# Substitutions in a minibinder against a bacterial cupin domain

The target was a bacterial cupin domain-containing protein, possibly just one domain of it. Its site included the stretch from Asp81 to Val90 with nearby Lys109 and Trp131, a loop from Asp39 to Lys43, and a face bearing Arg60, Thr65 and Gln70, in this sequence: MYNYGRQSVYRTFPNEIEHANRFDSFCSSNNDRRISLTDYGPKPFVVNINEATKQNNTYRTALWTGTHLQVTLMSLNVGEDIGLEVHSNVDQLLRIEQGQEIIQMGKNKDNLNFKRNVYDDYSIMLPAGTWHNLTNTGNIPLK

The binder had 93 residues and started as: GFRVNKPADGKSLFLHLPFESEKNFKKVLEYLKKNPNVKIRDTGPQEKKGKTYFMVSFIAKAGAKEIVEFIAKYMPKEEAEELKREVEELLSQ

Structure prediction before any mutation:
């Protein structure tokens, strides 16, 4: 069973049950853990997700896709949200590696009554069928 | 917008496709359900800026070109052409 969802705001961990996730320049390689941002699935893969997602400047890029899990990396500009959505078939885990956001969740798109501020190192568990939206409420890009 | 990427196995493509037309979405979904080279991952509506999109995410284990040719019939022409180009580029890598 997967502990990770497909959704991310900074770092994402895709999921599904069977039927079923950038700098250098200056001193160039102060971060020797830089990797190419490409889809490494479905083979076994180990990564420092914090470092990987900080390299990502796109809204969403896939890092690892398998049959039962997808990990994507996301970056949201200040004030940007992912859009109100629901995933019918998958639980999701969203992990925040950098930023300040608000997550809104609910059973109905018209009543998102579960609201929380989230920050670096927070994780958000989203059961299948949960309407949600995540918004960057900070002053730096969300990673 | 649609998302497409190629996992490292070299043959599969992941696709995430939005449809504004529920009728077109259902036709594509039925095709995908019947295709033995497709593993459907998820569906679910998304609302952004007042518009509703019907979303499907799937893995095409093989035959992505043929699958995309079918799906293109149910997408706006410009978006369909862009999807075809991106898939072709990924398959050539």
């Amino acid at each position: 069973m997967y502990n990770y969802g497909r959704q991310s705001v900074y770092r994402t961990f895709p999921n599904e049950i069977e039927h079923a996730n950038r700098f250098d320049s200056f001193c160039s390689s102060n971060n020797d853990r830089r990797i190419s941002l490409t889809d490494y699935g479905p083979k076994p893969f180990v990564v420092n997700i914090n470092e990987a997602t900080k390299q990502n400047n796109t809204y969403r890029t896939a890092l690892w896709t398998g049959t039962h899990l997808q990990v994507t990396l996301m970056s949201l500009n200040v004030g940007e949200d992912i859009g109100l959505e629901v995933h019918s078939n998958v639980d999701q885990l969203l992990r925040i590696e950098q930023g300040q956001e608000i997550i809104q969740m609910g059973k109905n798109k018209d009543n998102l009554n579960f609201k929380r501020n989230v920050y670096d190192d927070y994780s958000i568990m989203l059961p299948a069928g949960t309407w949600h939206n995540l918004t960057n409420t900070g002053n730096i890009p969300l990673k | 917008g649609f998302r497409v990427n190629k996992p490292a196995d070299g043959k599969s493509l992941f696709l995430h496709l939005p449809f504004e037309s529920e009728k077109n979405f259902k036709k594509v979904l039925e095709y995908l359900k019947k295709n033995p080279n497709v593993k459907i991952r998820d569906t679910g509506p998304q609302e952004k800026k007042g518009k509703t999109y019907f979303m499907v995410s799937f893995i095409a284990k093989a035959g992505a070109k043929e699958i995309v040719e079918f799906i293109a019939k149910y997408m706006p022409k410009e978006e369909a052409e862009e999807l075809k180009r991106e898939v072709e580029e990924l398959l050539s890598q």

All structures and outcomes here were computed, and none was confirmed by experiment. Each design was built on the best design so far and compared with it. Substituted positions always belong to the binder.

## The binder's three strands

The first design had glutamine in place of Arg3, and phenylalanine in place of both Ala8 and Arg41, with no appreciable predicted change. Gln3 traded a like-charge approach to target Arg60 for a hydrogen bond, and Phe8 reached target Lys43. Phe41 lay against target Phe13 but gave up hydrogen bonds to the Gly66 and Thr67 backbone, so the effects may have cancelled.

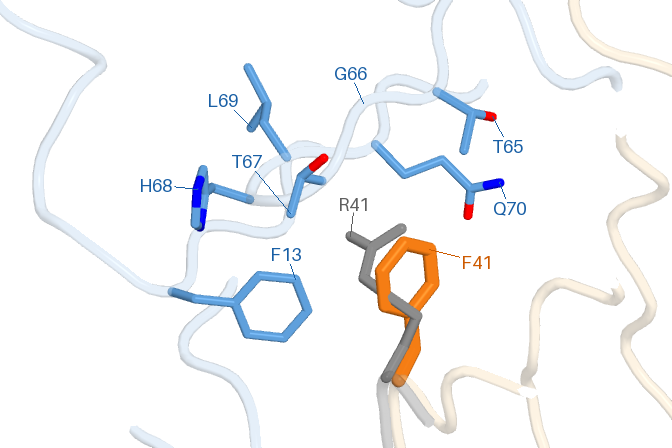
Phenylalanine in place of Arg41 near target Phe13, Gly66 and Thr67, with the old side chain gray, the new orange and target residues blue. Each close-up shows one of several predicted models, with close polar atoms joined by dashes; some don't hold up in repeat predictions, and the text doesn't count them.

Isoleucine in place of Phe14, with valine in place of Ile40, also left the prediction level. Position 14 moved its contact from target Gln70 to Thr65, while position 40 stayed off the interface.

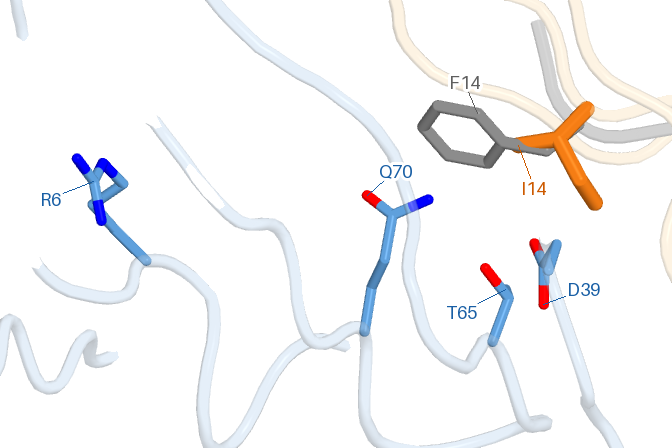
Isoleucine in place of Phe14, with target Thr65 and Gln70.

Tryptophan in place of Asn5 and histidine in place of Lys6 gave a predicted loss. The binder could no longer be placed reliably. Asn5 had hydrogen-bonded to target Asp39 and rested on Ala62, where an indole may have been too bulky.

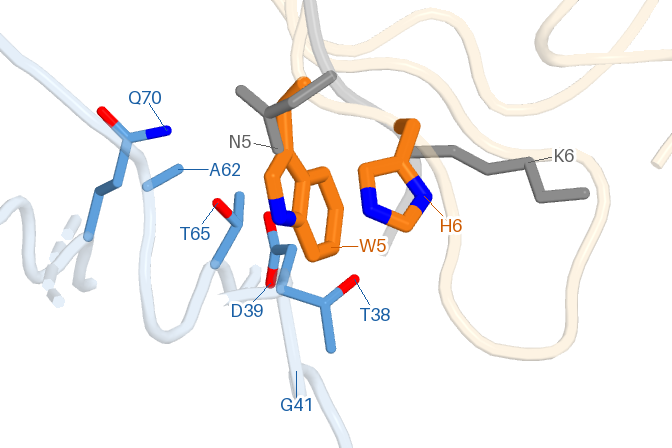
Tryptophan and histidine in place of Asn5 and Lys6, laid onto the earlier pose near target Asp39 and Ala62.

## The loop facing target Asp39 to Lys43

Leucine in place of Ala8 and asparagine in place of Asp9 brought a predicted gain, and both were carried forward. Asp9 had simply leaned on target Pro42, whereas Asn9 hydrogen-bonded to the backbone of Tyr40 and Gly41 and touched Lys43. Leu8 kept the backbone bond to target Asp39, though not to Gly41. The neutral amide plausibly suited exposed backbone groups, but neither substitution was tested alone.

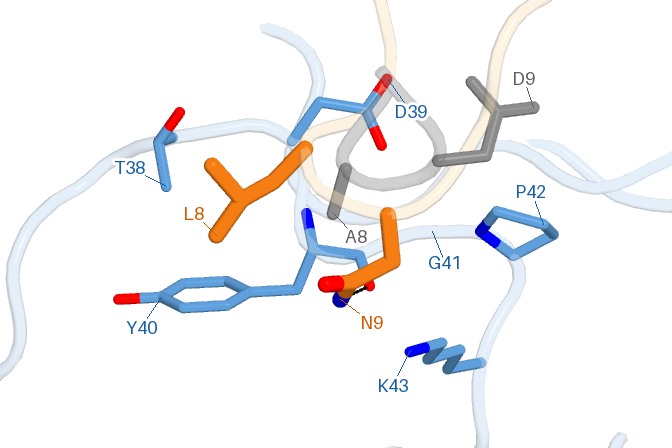
Leucine and asparagine in place of Ala8 and Asp9, along target Asp39 to Lys43.

A predicted loss followed asparagine in place of Pro7 with phenylalanine in place of Arg41. Asn7 bonded to the target's Gly41 backbone but left Thr65, and binder Asn9 lost its hydrogen bonds. Phe41 met target Thr67. Proline's rigidity may have been holding the loop in shape.

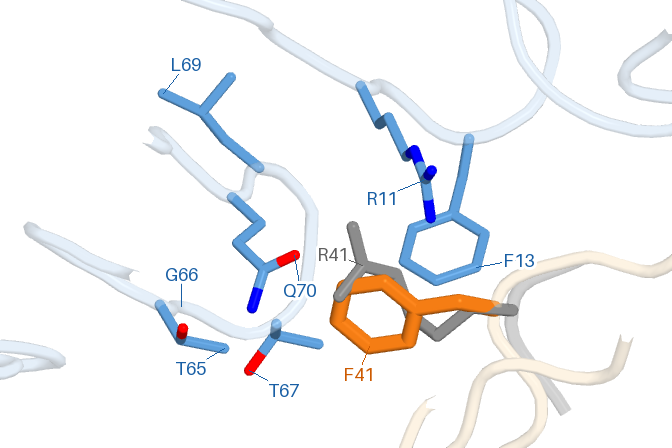
Phenylalanine in place of Arg41, near target Arg11 and Thr67.

With leucine in place of Gly10 and glutamate in place of Lys48, the predicted loss was large. No dependable pose emerged. Gly10 had skimmed target Gly41 and Pro42, and Lys48 had lain on Gly83. Crowding the loop or bringing an acid near target Asp81 could each have hurt.

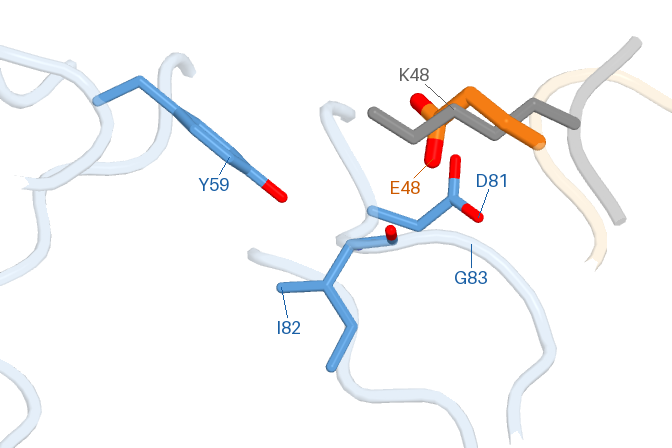
Glutamate in place of Lys48, laid onto the earlier pose near target Asp81 and Gly83.

## Around target Thr65 and Lys109

Arginine in place of Pro7, threonine in place of Phe14 and tyrosine in place of Glu47 produced a large predicted loss. The pose was again uncertain. Together they removed both rings that had rested on target Thr65, as well as the salt bridge to Lys109.

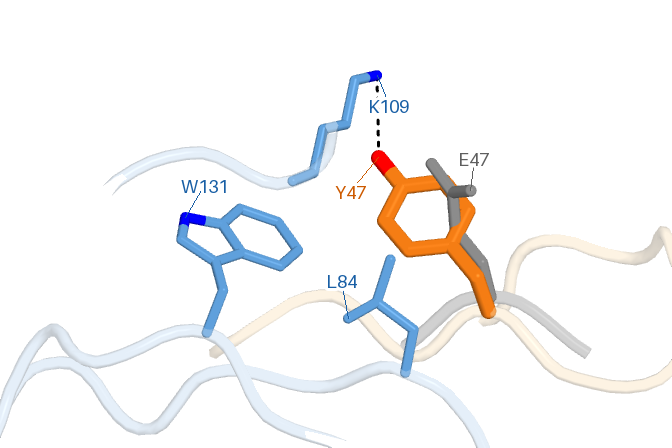
Tyrosine in place of Glu47, with target Leu84, Lys109 and Trp131.

Methionine in place of Phe14, phenylalanine in place of Arg41 and leucine in place of Glu47 made little predicted difference. Met14 still covered target Thr65 and Gln70, Phe41 touched Thr67, and binder His16 gained a hydrogen bond to Gln70. Leu47 nestled against target Leu84 and Trp131, perhaps compensating for the missing salt bridge.

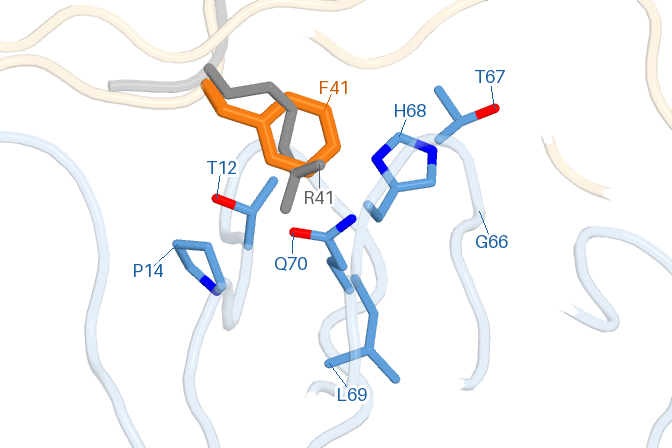
Phenylalanine in place of Arg41, beside target Gly66 and Thr67.

Asparagine in place of Asp42 and valine in place of Glu47 came out as a predicted loss. Asn42 preserved the hydrogen bonds to target His87, Ser88 and Asn89, though without the charge. Val47 neither paired with target Lys109 nor reached Trp131 as leucine had, a possible cause. Binder Phe14 also slipped off target Thr65.

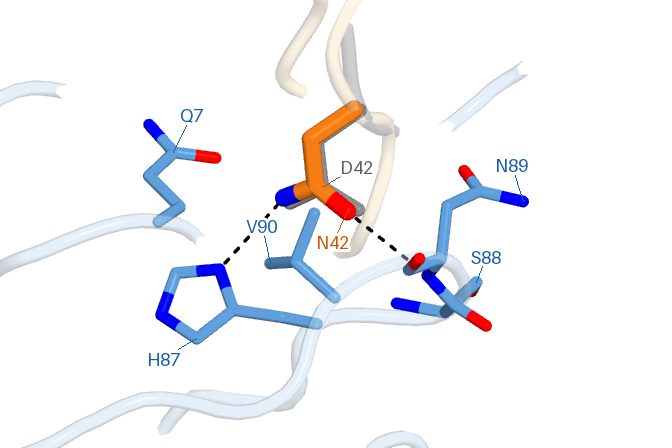
Asparagine in place of Asp42, with target His87 to Val90.

## Binder loop positions 7 to 10

Isoleucine in place of Pro7 and alanine in place of Leu8 led to a predicted loss. Ile7 missed target Asp39. Ala8 regained its backbone bond to target Gly41, but binder Asn9 lost its bonds to Tyr40 and Gly41 and its contact with Lys43, suggesting that it depended on its neighbours.

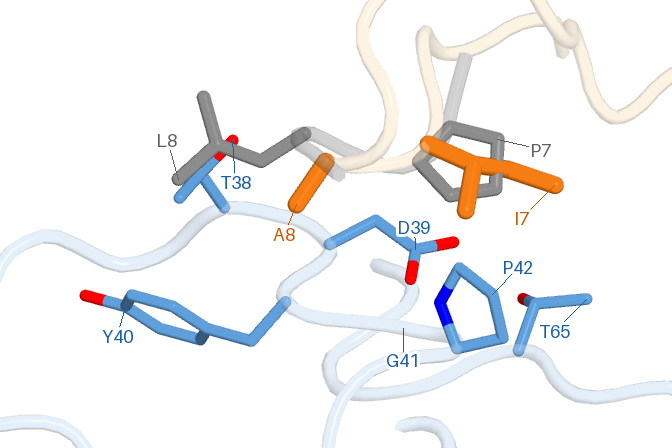
Isoleucine and alanine in place of Pro7 and Leu8, near target Asp39, Tyr40 and Gly41.

The prediction hardly moved with valine in place of Leu8 and alanine in place of Gly10. Val8 kept the backbone bond to target Asp39 while touching Thr38 instead of Tyr40, and Ala10 only grazed the target.

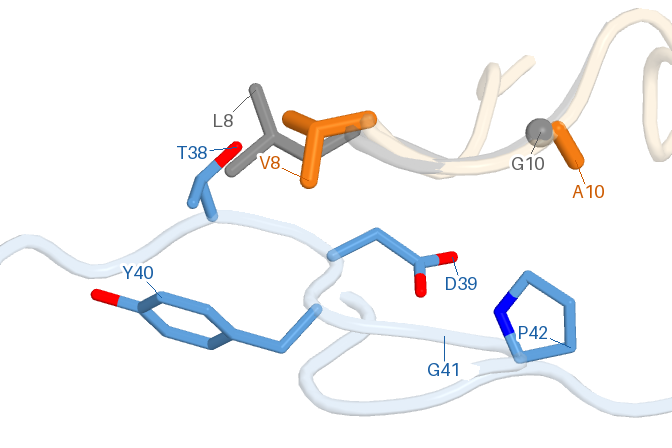
Valine and alanine in place of Leu8 and Gly10, beside target Thr38 to Pro42.

## The third strand and the N-terminal contacts

Glutamine in place of Thr43 and valine in place of Pro45 yielded a predicted gain, making this the best design so far. The contacts explained little: Val45 met target Val86 and Trp131 as proline had, Gln43 dropped a hydrogen bond to Ser88, and binder Glu47 settled against Lys109. Valine's preference for strands may have helped.

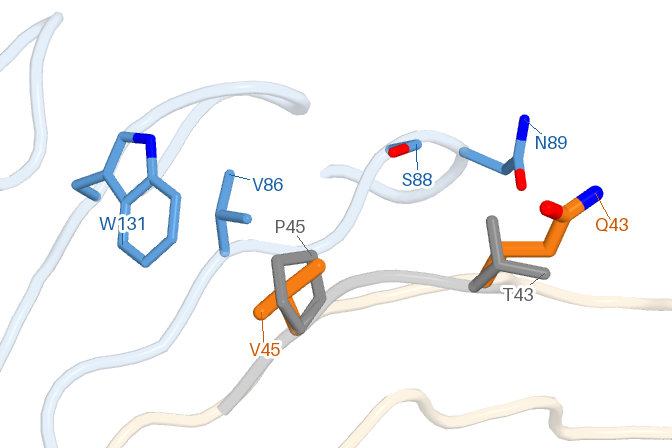
Glutamine and valine in place of Thr43 and Pro45, with target Val86, Ser88, Asn89 and Trp131.

Arginine in place of Asn5 with glutamine in place of Phe14 registered a predicted loss. The pose shifted, and although binder Arg41 bonded to the target's Gly66 backbone, Arg5 only brushed Asp39 despite their opposite charges. Polar Gln14 retained target Thr65 but not Gln70.

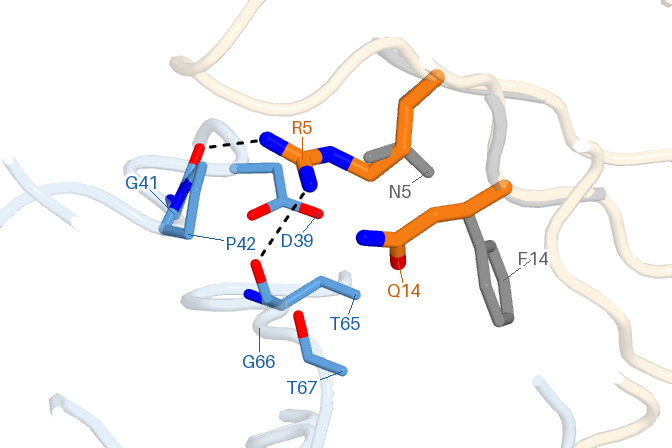
Arginine and glutamine in place of Asn5 and Phe14 near target Asp39 and Thr65, with the old binder laid onto the new pose.

Methionine in place of Lys6 and proline in place of Val45 resulted in a predicted loss. Both positions kept their contacts, but binder Glu47 no longer nestled against target Lys109. This supported valine at 45, though Met6 confounded the comparison.

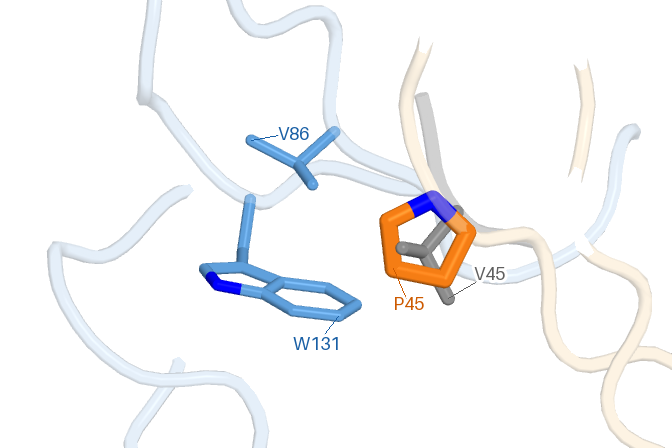
Proline in place of Val45, with target Val86 and Trp131.

Lysine in place of Arg3 and leucine in place of Asn5 were neutral in the prediction. Lys3 drew back from target Arg60, perhaps easing repulsion, and Leu5 touched Asp39 without a hydrogen bond.

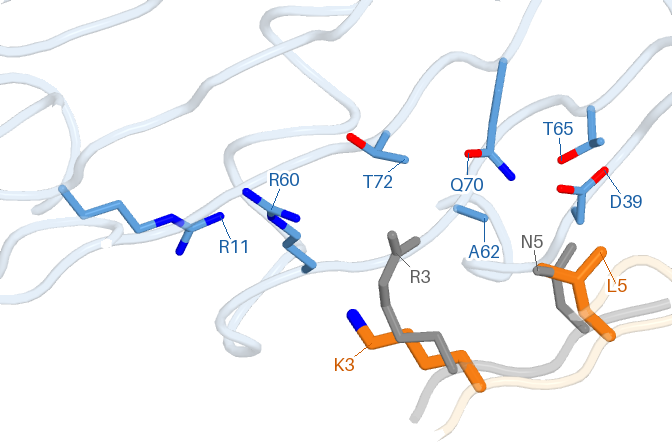
Lysine and leucine in place of Arg3 and Asn5, near target Asp39 and Arg60.

Leucine in place of Lys39, threonine in place of Gln43 and alanine in place of Gly44 gave a predicted gain, and all were kept. Thr43 added a side-chain hydrogen bond to target Ser88, and Ala44 set a methyl against His87, which glycine had scarcely reached. Leu39 made no lasting target contact, so any contribution was probably indirect.

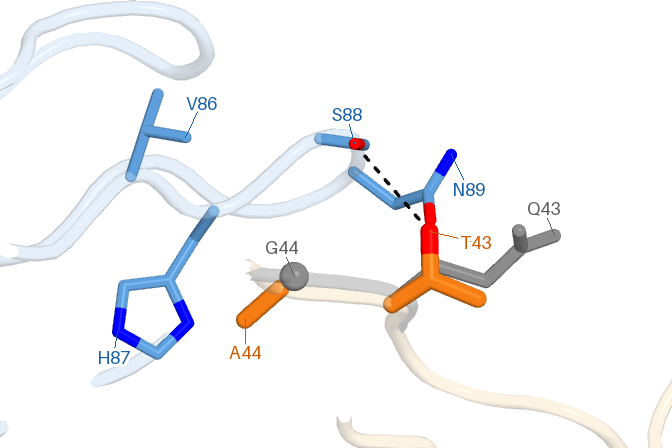
Threonine and alanine in place of Gln43 and Gly44, along target Val86 to Asn89.

Leucine in place of Gly10 and histidine in place of Lys48 showed a predicted loss. His48 gained a hydrogen bond to the target's Asp81 side chain but left Ile82. Leu10 pressed on target Pro42, and binder Asn9 lost its hydrogen bonds, consistent with a crowded loop.

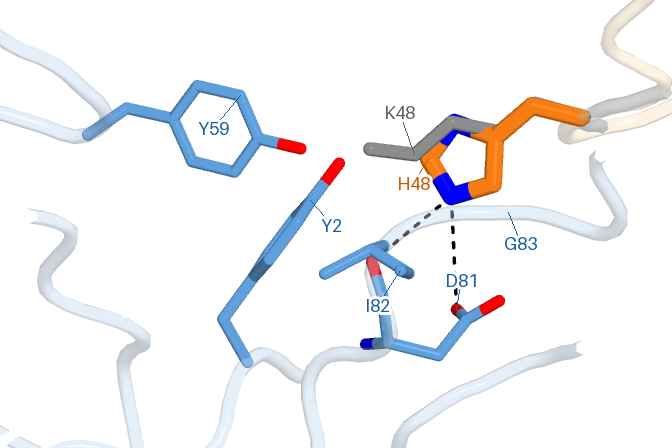
Histidine in place of Lys48, with target Asp81, Ile82 and Gly83.

Glutamine in place of Lys6 and phenylalanine in place of Thr43 meant a predicted loss. Phe43 lay on target Asn89 but lacked the hydroxyl that had bonded to Ser88. Gln6 stayed marginal, yet binder Asn9 again lost its hydrogen bonds, so either site could have been responsible.

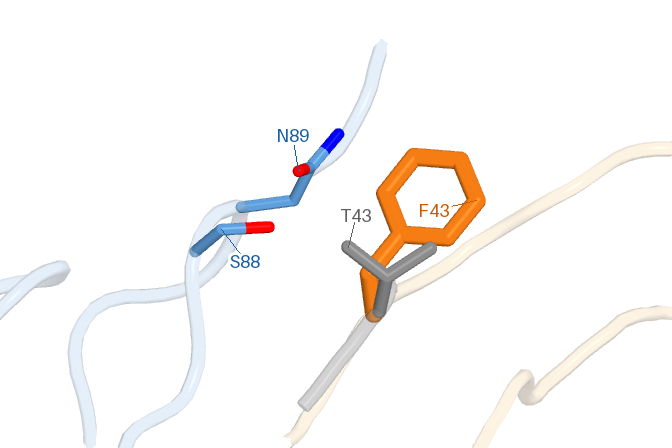
Phenylalanine in place of Thr43, with target Ser88 and Asn89.

## What this target wants from a binder

The best design overall carried Leu8, Asn9, Leu39, Ala44 and Val45, and showed a large predicted gain over the start, with a confidently modelled interface: GFRVNKPLNGKSLFLHLPFESEKNFKKVLEYLKKNPNVLIRDTAVQEKKGKTYFMVSFIAKAGAKEIVEFIAKYMPKEEAEELKREVEELLSQ

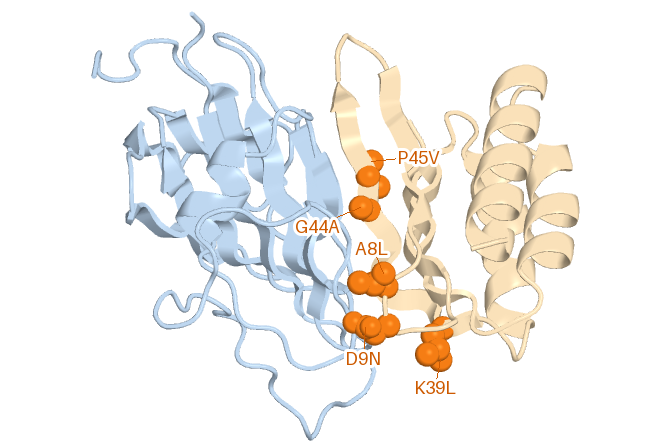
The final complex, with the target pale blue, the binder pale orange and side chains that differ from the start as orange spheres.

The predictions favored a binder strand, positions 42 to 48, running along target Asp81 to Val90 and pairing with its backbone. It did best with an acid at 42, a small hydroxyl at 43, a methyl at 44, valine at 45 against Trp131 and lysine at 48 near Asp81. Gln46, never varied, bonded to target Glu85. Position 47 appeared to need either an acid for target Lys109 or a hydrophobic side chain able to reach Trp131.

Against the target's Asp39 loop, the predictions favored Pro7, an aliphatic residue at 8, an amide at 9 and a small residue at 10. Every design that broke Asn9's hydrogen bonds showed a predicted loss. Hydrophobic side chains suited position 14, while 3 and 41 tolerated change.

Substitutions came in groups, so the cautions remain inferences. The predictions went against replacing Lys6, Pro7 or Lys48, and against tryptophan or arginine at 5, leucine at 10, polar residues at 14 and phenylalanine at 43.